# An antibody interface on a streptococcal DUF2969 protein

The surface covered by this antibody Fv is a loop ending in a pair of glutamates, together with neighbouring strand and loop residues. It belongs to a DUF2969 family protein from an unclassified Streptococcus, and the sequence may represent a single domain. Every structure and binding outcome described here comes from computation, with no experimental measurement.

Target: MTKQEALEIIKNENLKVNWFNSHPVEENEMVIEQKEEFYNVYGTDERAAILGIVETFNSLSEALENLIYRARL

Starting design: VH: EVQLVESGGGVVQPGRSLRLSCAASEFTFSDHNMHWVRQAPGKGLEWVALIYSDGSRKYYADSVKGRFTISRDNSKNTLYLQMNSLRAEDTAVYYCARDNSEDPWRPGHMDVWGQGTTVTVSS VL: EIVMTQSPAFMSATPGDKVNISCKASQDVHSFVNWYQQKPGEAAIFIIQEASTLAPGISPRFSGSGYGTDFTLTINNIESEDAAYYFCLQIYSAFMTFGGGTKVEIK

Here is the predicted structure of the unmutated complex.
């Protein structure tokens, strides 16, 4: 999955995603961010705290697939 | 020059309400996110609330959530803080602050502060 | 809630000293930490943006560094007018939090 493909899905399905720290971490959203050579994906609760576990990927494509799958739930 | 003037502070009993106002002048108020920050006597700064420039998003510190409501009237260039169910620990100087981040989606760039208004909650 | 822990709580310095103030976050906040100066009885002044960018009009004696969880405000060649409280603020979350503050006194 490419960045462009993911952004189209996010827009078309109105998914609540924080795209690479484009805004402060907010409540009830999926976050994708880059830390060094890795990508982190996590969800947030009603207080913008990490909900569950932060998943880390070496591959942007795998990170984006995980992000979209979890944002749809 | 850019000015923020707080008003509405006073001495009140626990459980009562107050409404603070912050009058803005000499800048386009509707272009800026706004904050309330408080400081208890002899203590550090505590961020209280944020409202986005169009009023669409509001965020509160845990200590005030459910009791305080931030709002704005862009036609009157005025920021408000409705404070309900006041407690002794709400005693503080309350500052309004303008956010002037170059990135409007990243607030926290409080470049202009008012002189503050004092709220005392005492039985 | 993201907790910002400042150290030391208090320090005394001599004019000309280099002073370092630490701020540690309870989780990774990347570079999203601002710094404020507050003199007694006054409103705060914005001094450092996003860990390291000096705010407009602020003396270049101030600098900031850090990434992730560990942040430092540095005051080079400290002067008597730098006596103040210094606060870090994390802006990584929409639910912002200040550090507890560091009081700097000049002898």
């Amino acid at each position: 999955m490419t960045k462009q493909e993911a952004l189209e899905i996010i827009k078309n399905e109105n998914l609540k995603v924080n795209w690479f720290n484009s805004h402060p971490v907010e409540e009830n959203e999926m976050v994708i961010e880059q830390k060094e050579e890795f990508y982190n994906v996590y969800g947030t609760d009603e207080r913008a705290a990490i909900l569950g576990i932060v998943e880390t990927f070496n591959s942007l494509s795998e990170a984006l697939e995980n992000l979209i799958y979890r944002a749809r739930l | 020059e850019v000015q923020l003037v707080e008003s509405g502070g006073g001495v009140v009993q626990p459980g009562r309400s107050l409404r603070l106002s912050c009058a803005a002048s000499e800048f386009t108020f509707s272009d800026h996110n706004m904050h309330w920050v408080r400081q208890a006597p002899g203590k550090g700064l505590e961020w209280v609330a944020l409202i986005y420039s169009d009023g669409s998003r509001k965020y509160y510190a845990d200590s005030v959530k459910g009791r305080f409501t931030i709002s704005r009237d862009n036609s009157k260039n005025t920021l408000y803080l409705q404070m309900n169910s006041l407690r002794a620990e709400d005693t503080a100087v309350y500052y309004c602050a303008r956010d002037n981040s170059e990135d409007p989606w990243r607030p926290g760039h409080m470049d202009v502060w008012g002189q503050g208004t004092t709220v005392t909650v005492s039985s | 809630e993201i907790v910002m822990t400042q150290s030391p709580a208090f320090m005394s310095a001599t004019p000309g000293d280099k002073v370092n103030i630490s701020c540690k976050a309870s989780q990774d906040v990347h570079s999203f930490v601002n710094w404020y100066q507050q003199k007694p009885g006054e409103a705060a002044i914005f001094i450092i943006q996003e860990a390291s960018t000096l705010a407009p009009g602020i003396s270049p004696r101030f600098s900031g560094s850090g990434y992730g969880t560990d942040f430092t405000l540095t005051i080079n060649n400290i002067e008597s007018e730098d006596a103040a409280y210094y606060f870090c603020l994390q802006i990584y979350s929409a639910f912002m939090t200040f550090g507890g503050g560091t009081k700097v006194e000049i002898k």

Numbering runs sequentially along each chain. Antibody residues are marked heavy or light, and all others belong to the target. Initially, the heavy chain's CDR-H2 faces Glu26 and Glu27, while CDR-H3 lies against His23 and Pro24. The light chain's CDR-L1 meets Asn21, Glu33 and Lys35, and CDR-L3 follows the backbone of Val25. Each trial is compared with the parent sequence, meaning the best design up to that point.

## The light chain beside Asn21

Trial 1 swaps light phenylalanine 32 to isoleucine and is computed to be strongly unfavorable. The CDR-L1 phenylalanine rests against Asn21, whereas the variant cannot be placed reliably on the target. A flat ring may cover the asparagine amide in a way that a branched chain cannot.

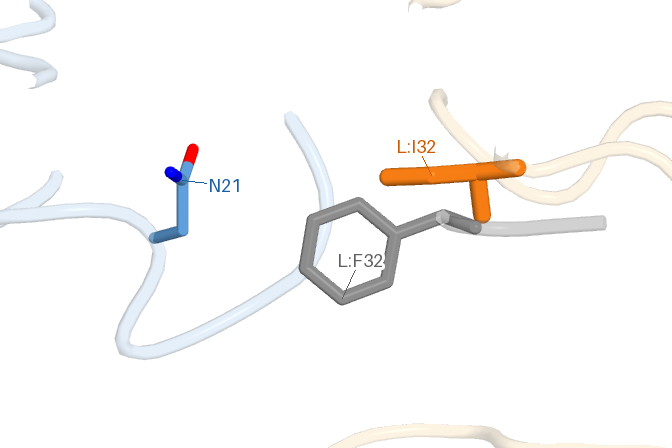
Light phenylalanine 32 to isoleucine beside Asn21, with the old side chain gray, the new one orange and target residues blue. Each close-up shows one of several predicted models, with close polar atoms joined by dashes; the description keeps to bonds found in a majority of the models.

Trial 2, light phenylalanine 32 to valine, also scores far below the parent sequence. The ring that meets Asn21 gives way to a still smaller side chain, and again no dependable complex emerges. Hydrophobicity alone seems insufficient here.

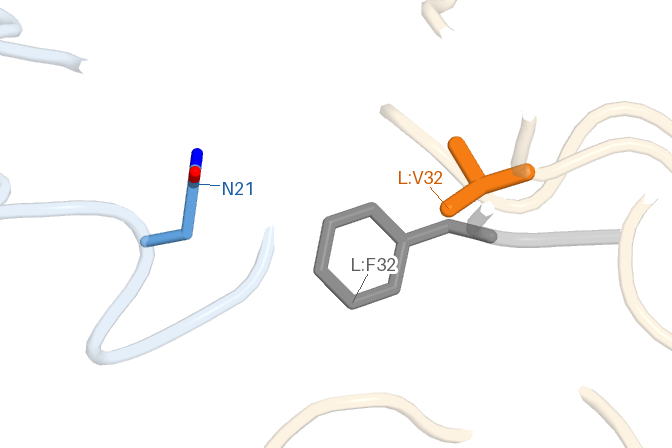
Light phenylalanine 32 to valine beside Asn21.

## The loop from Ser22 to Glu27

In trial 3, heavy tyrosine 52 to phenylalanine is predicted to diminish binding sharply. This CDR-H2 tyrosine only grazes Pro24 and Glu26, yet removing its hydroxyl leaves the binding geometry uncertain. Such slight contacts do not explain the loss.

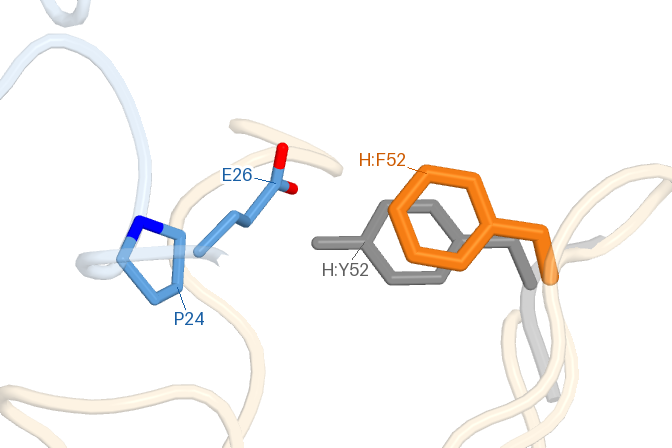
Heavy tyrosine 52 to phenylalanine near Pro24 and Glu26, overlaid on the parent's pose.

Trial 4 combines heavy aspartate 103 to glutamine with light isoleucine 91 to leucine, and the modelled interaction gets weaker. Both original residues are peripheral, the aspartate brushing Ser22 and the isoleucine Pro24. The variant has no trustworthy placement, and the contacts implicate neither swap in particular.

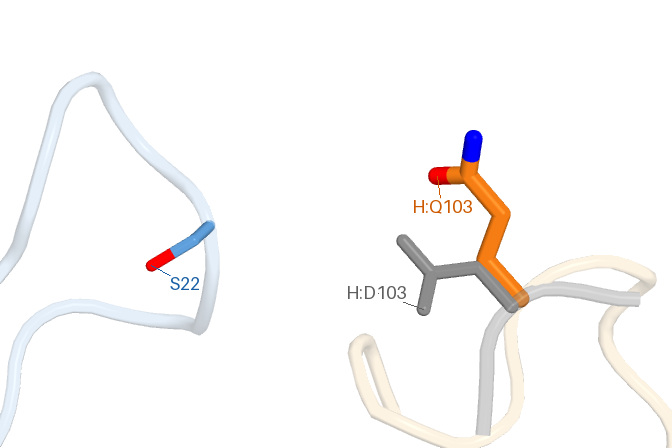
Heavy aspartate 103 to glutamine near Ser22, overlaid on the parent's pose.

Trial 5 pairs heavy arginine 57 to glycine with light serine 93 to phenylalanine and scores far below the parent sequence. Glycine removes the side chain that forms a salt bridge with Glu26. Phenylalanine adds bulk where serine sits just within reach of Pro24, Val25 and Ala48. Either lost charge or crowding could explain why the model finds no convincing arrangement.

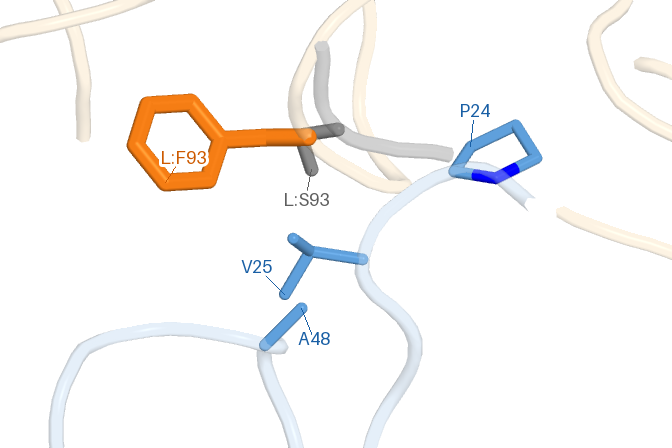
Light serine 93 to phenylalanine near Pro24, Val25 and Ala48, overlaid on the parent's pose.

With heavy tyrosine 59 to aspartate and light tyrosine 92 to asparagine in trial 6, the modelled interaction gets much weaker. Heavy Tyr59 normally lies against Glu26 and hydrogen-bonds to it and Glu27, so aspartate would bring like charges together. Light Tyr92 contacts Val25, pairs with its backbone and hydrogen-bonds to Glu33 and Tyr42, a span probably beyond asparagine. The complex is unresolved, and the swaps' effects cannot be separated.

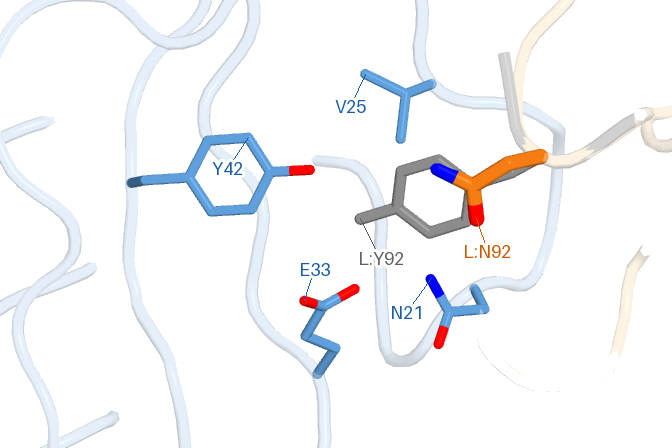
Light tyrosine 92 to asparagine among Asn21, Val25, Glu33 and Tyr42, overlaid on the parent's pose.

## Both chains around Glu26 and Glu27

Trial 7 swaps heavy tyrosine 59 to phenylalanine and light phenylalanine 95 to tyrosine, a combination predicted to boost binding. Heavy Phe59 stays against Glu26 but gives up the hydrogen bonds to both glutamates. Light Tyr95 keeps the contact with Ala48, loses that with Arg47 and gains a hydrogen bond to Glu27. In effect, the hydroxyl serving Glu27 moves between chains, perhaps to a better angle. Both swaps enter the parent sequence, with neither tested alone.

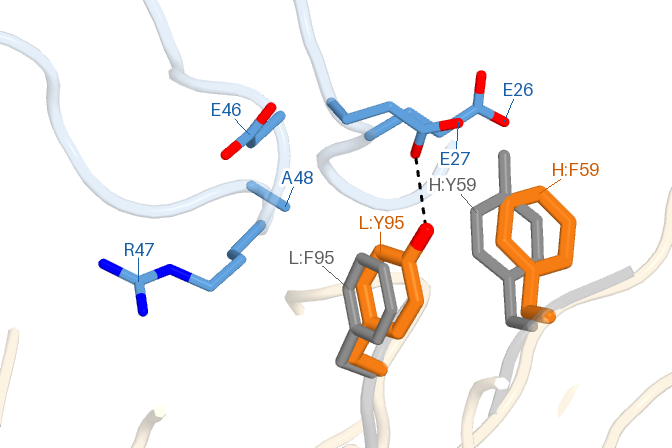
Light phenylalanine 95 to tyrosine and heavy tyrosine 59 to phenylalanine, with Glu26, Glu27, Arg47 and Ala48.

Trial 8, heavy tryptophan 105 to isoleucine with light tyrosine 95 to isoleucine, is computed to be highly unfavorable. Heavy Ile105 settles against Ser22, where tryptophan only skims the loop. Light Ile95, however, loses the Glu27 hydrogen bond and hardly reaches Ala48. Elsewhere, light Ser93 gains a hydrogen bond to the Val25 backbone, while light Phe32 loses its contact with Asn21. The light-chain losses plausibly outweigh the gains, though either swap could contribute.

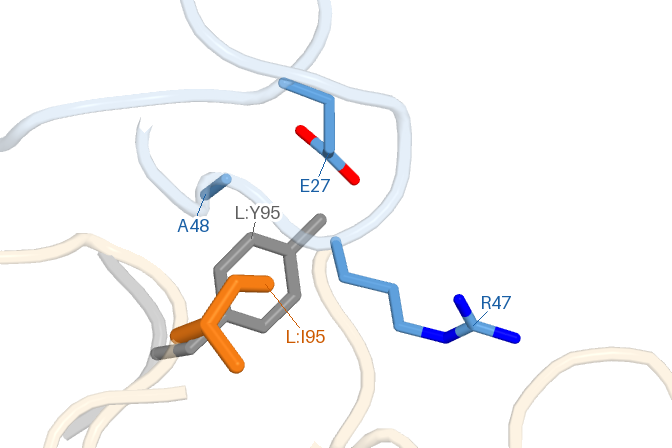
Light tyrosine 95 to isoleucine near Glu27, Arg47 and Ala48.

For trial 9, heavy arginine 57 to histidine, the modelled interaction gets far weaker. Arginine pairs with the Glu26 carboxylate, while histidine is shorter and mostly uncharged at neutral pH. No reliable complex is obtained, suggesting that this position needs reach, positive charge or both.

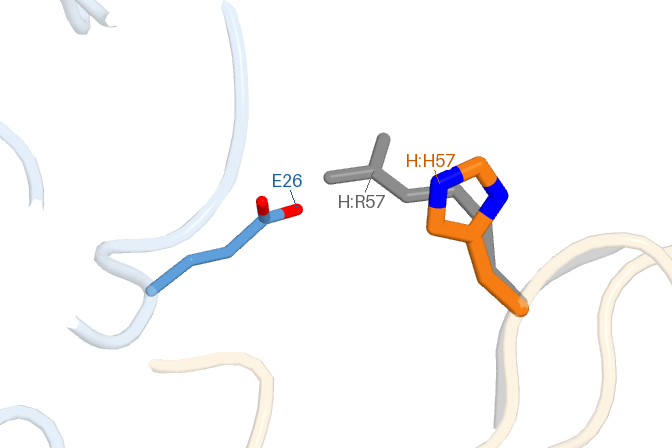
Heavy arginine 57 to histidine near Glu26, overlaid on the parent's pose.

Trial 10, heavy arginine 57 to lysine, scores above the parent sequence. The salt bridge with Glu26 persists, consistent with a need for a long, cationic side chain. Lysine's slimmer tip may fit more easily, although the shared contact does not itself explain the gain. Heavy Lys57 is carried forward.

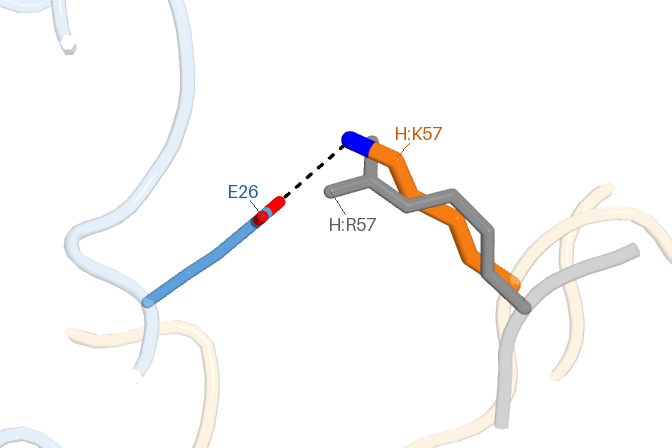
Heavy arginine 57 to lysine beside Glu26.

## CDR-H3 and CDR-L1

In trial 11, heavy arginine 106 to methionine is computed to be unfavorable. In the parent sequence, this arginine hydrogen-bonds to the backbones of Asn21 and His23 and leans on Pro24. Methionine makes only a packing contact with His23. It offers similar length but no side-chain donors for backbone carbonyls, which probably accounts for the decline.

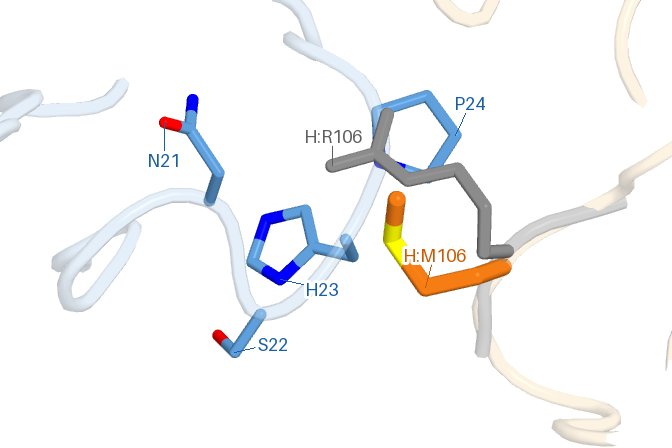
Heavy arginine 106 to methionine along Asn21, Ser22, His23 and Pro24.

Trial 12 brings together heavy tryptophan 105 to alanine and light histidine 30 to asparagine, and the modelled interaction gets stronger. Alanine, like tryptophan, is only marginally in contact with Ser22, His23 and Pro24. Light His30 by now rests on and hydrogen-bonds to Glu33, whereas asparagine hydrogen-bonds to Asn21, Glu33 and Lys35. An amide both donates and accepts, which suits this mixed polar patch. That network is a plausible source of the gain, but its effect is not isolated. Both swaps are retained.

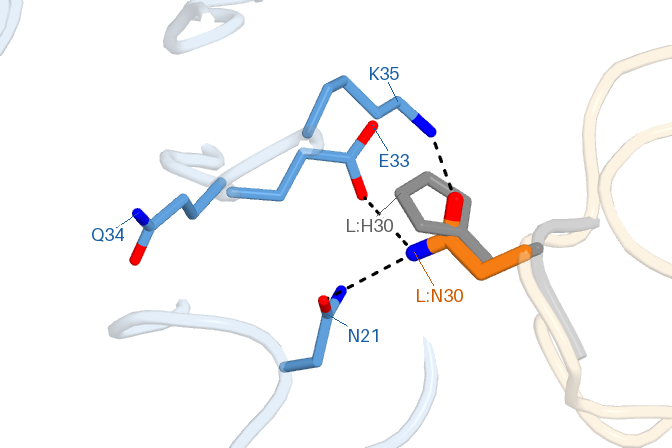
Light histidine 30 to asparagine among Asn21, Glu33 and Lys35.

## CDR-L3 and the adjoining heavy chain

Trial 13 swaps light alanine 94 to aspartate and light tyrosine 95 to valine, which is predicted to diminish binding greatly. Light Ala94 makes a main-chain hydrogen bond with Val25, and aspartate would add negative charge near Glu26 and Glu27. Valine lacks the hydroxyl that tyrosine offers Glu27 and has less reach toward Ala48. These explanations remain tentative, since the variant finds no well-defined position on the target.

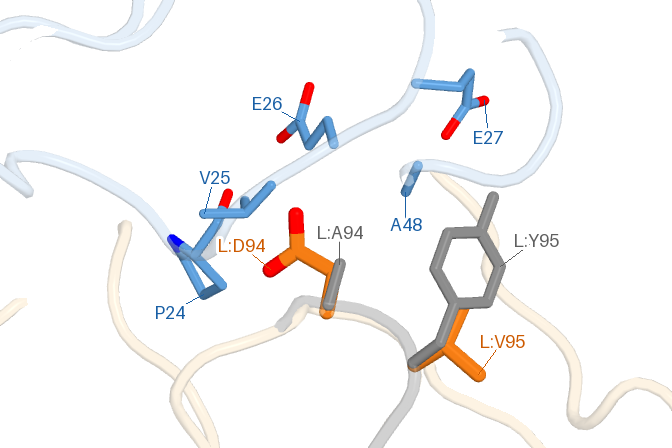
Light alanine 94 to aspartate and light tyrosine 95 to valine near Val25, Glu26, Glu27 and Ala48, overlaid on the parent's pose.

Trial 14, light tyrosine 92 to phenylalanine with light tyrosine 95 to histidine, scores below the parent sequence. Light Phe92 preserves the Val25 contacts and meets Ile50, but forfeits the hydrogen bonds to Glu33 and Tyr42. Light His95 keeps the Glu27 hydrogen bond, adds one to the Arg47 backbone and nestles against Glu27, Arg47 and Ala48. Heavy Phe59 also gains contact with Glu27. The added contacts apparently cannot compensate for the missing hydroxyl at light 92, although histidine may carry a cost of its own.

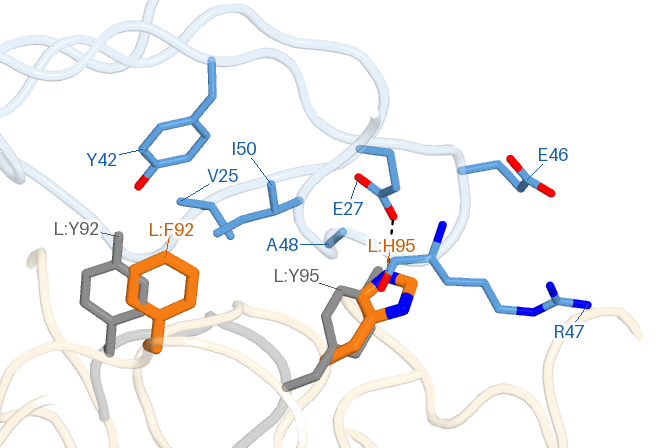
Light tyrosine 92 to phenylalanine and light tyrosine 95 to histidine, with Val25, Glu27, Tyr42, Arg47, Ala48 and Ile50.

In trial 15, heavy phenylalanine 59 to leucine with heavy aspartate 103 to serine is computed to be roughly neutral. The packing against Glu26 and the faint contact with Ser22 both lapse, as neither new residue engages the target consistently. These contacts may therefore contribute little in this background. The parent sequence stands.

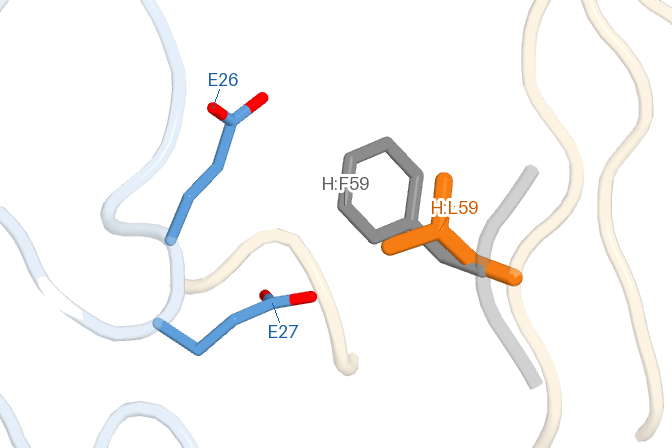
Heavy phenylalanine 59 to leucine near Glu26 and Glu27.

## The interface as a whole

The best design is that of trial 12, which scores far above the start and has a confidently predicted interface. It carries heavy Lys57, Phe59 and Ala105, with light Asn30 and Tyr95.

Final design: VH: EVQLVESGGGVVQPGRSLRLSCAASEFTFSDHNMHWVRQAPGKGLEWVALIYSDGSKKFYADSVKGRFTISRDNSKNTLYLQMNSLRAEDTAVYYCARDNSEDPARPGHMDVWGQGTTVTVSS VL: EIVMTQSPAFMSATPGDKVNISCKASQDVNSFVNWYQQKPGEAAIFIIQEASTLAPGISPRFSGSGYGTDFTLTINNIESEDAAYYFCLQIYSAYMTFGGGTKVEIK

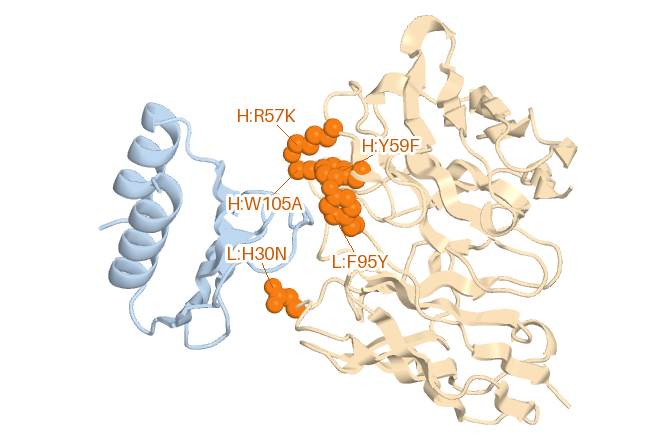
The final complex, with the target pale blue, the binder pale orange and side chains that differ from the start as orange spheres.

On the heavy chain, the predictions favor a long cation at 57 for Glu26, with lysine ahead of arginine. They also favor arginine at 106 for the Asn21 and His23 backbones, and tyrosine at 52 despite its sparse contacts. Heavy 59, 103 and 105 accept some smaller residues in the combinations tried.

On the light chain, they favor phenylalanine at 32 against Asn21, tyrosine at 92 for Glu33 and Tyr42, and a hydrogen-bonding ring at 95 for Glu27. Asparagine at 30 suits the patch of Asn21, Glu33 and Lys35, although these last three preferences rest on paired swaps. Backbone pairing of light 92 and 94 with Val25, light Asp28's salt bridge with Lys35 and heavy Pro107 against Pro24 complete the modelled interface.

The predictions argue against branched aliphatic residues at light 32 and against giving up the charge at heavy 57 or 106. Less directly, they discourage branched aliphatic residues at light 95, bulk at light 93 and new acidic side chains facing Glu26 and Glu27.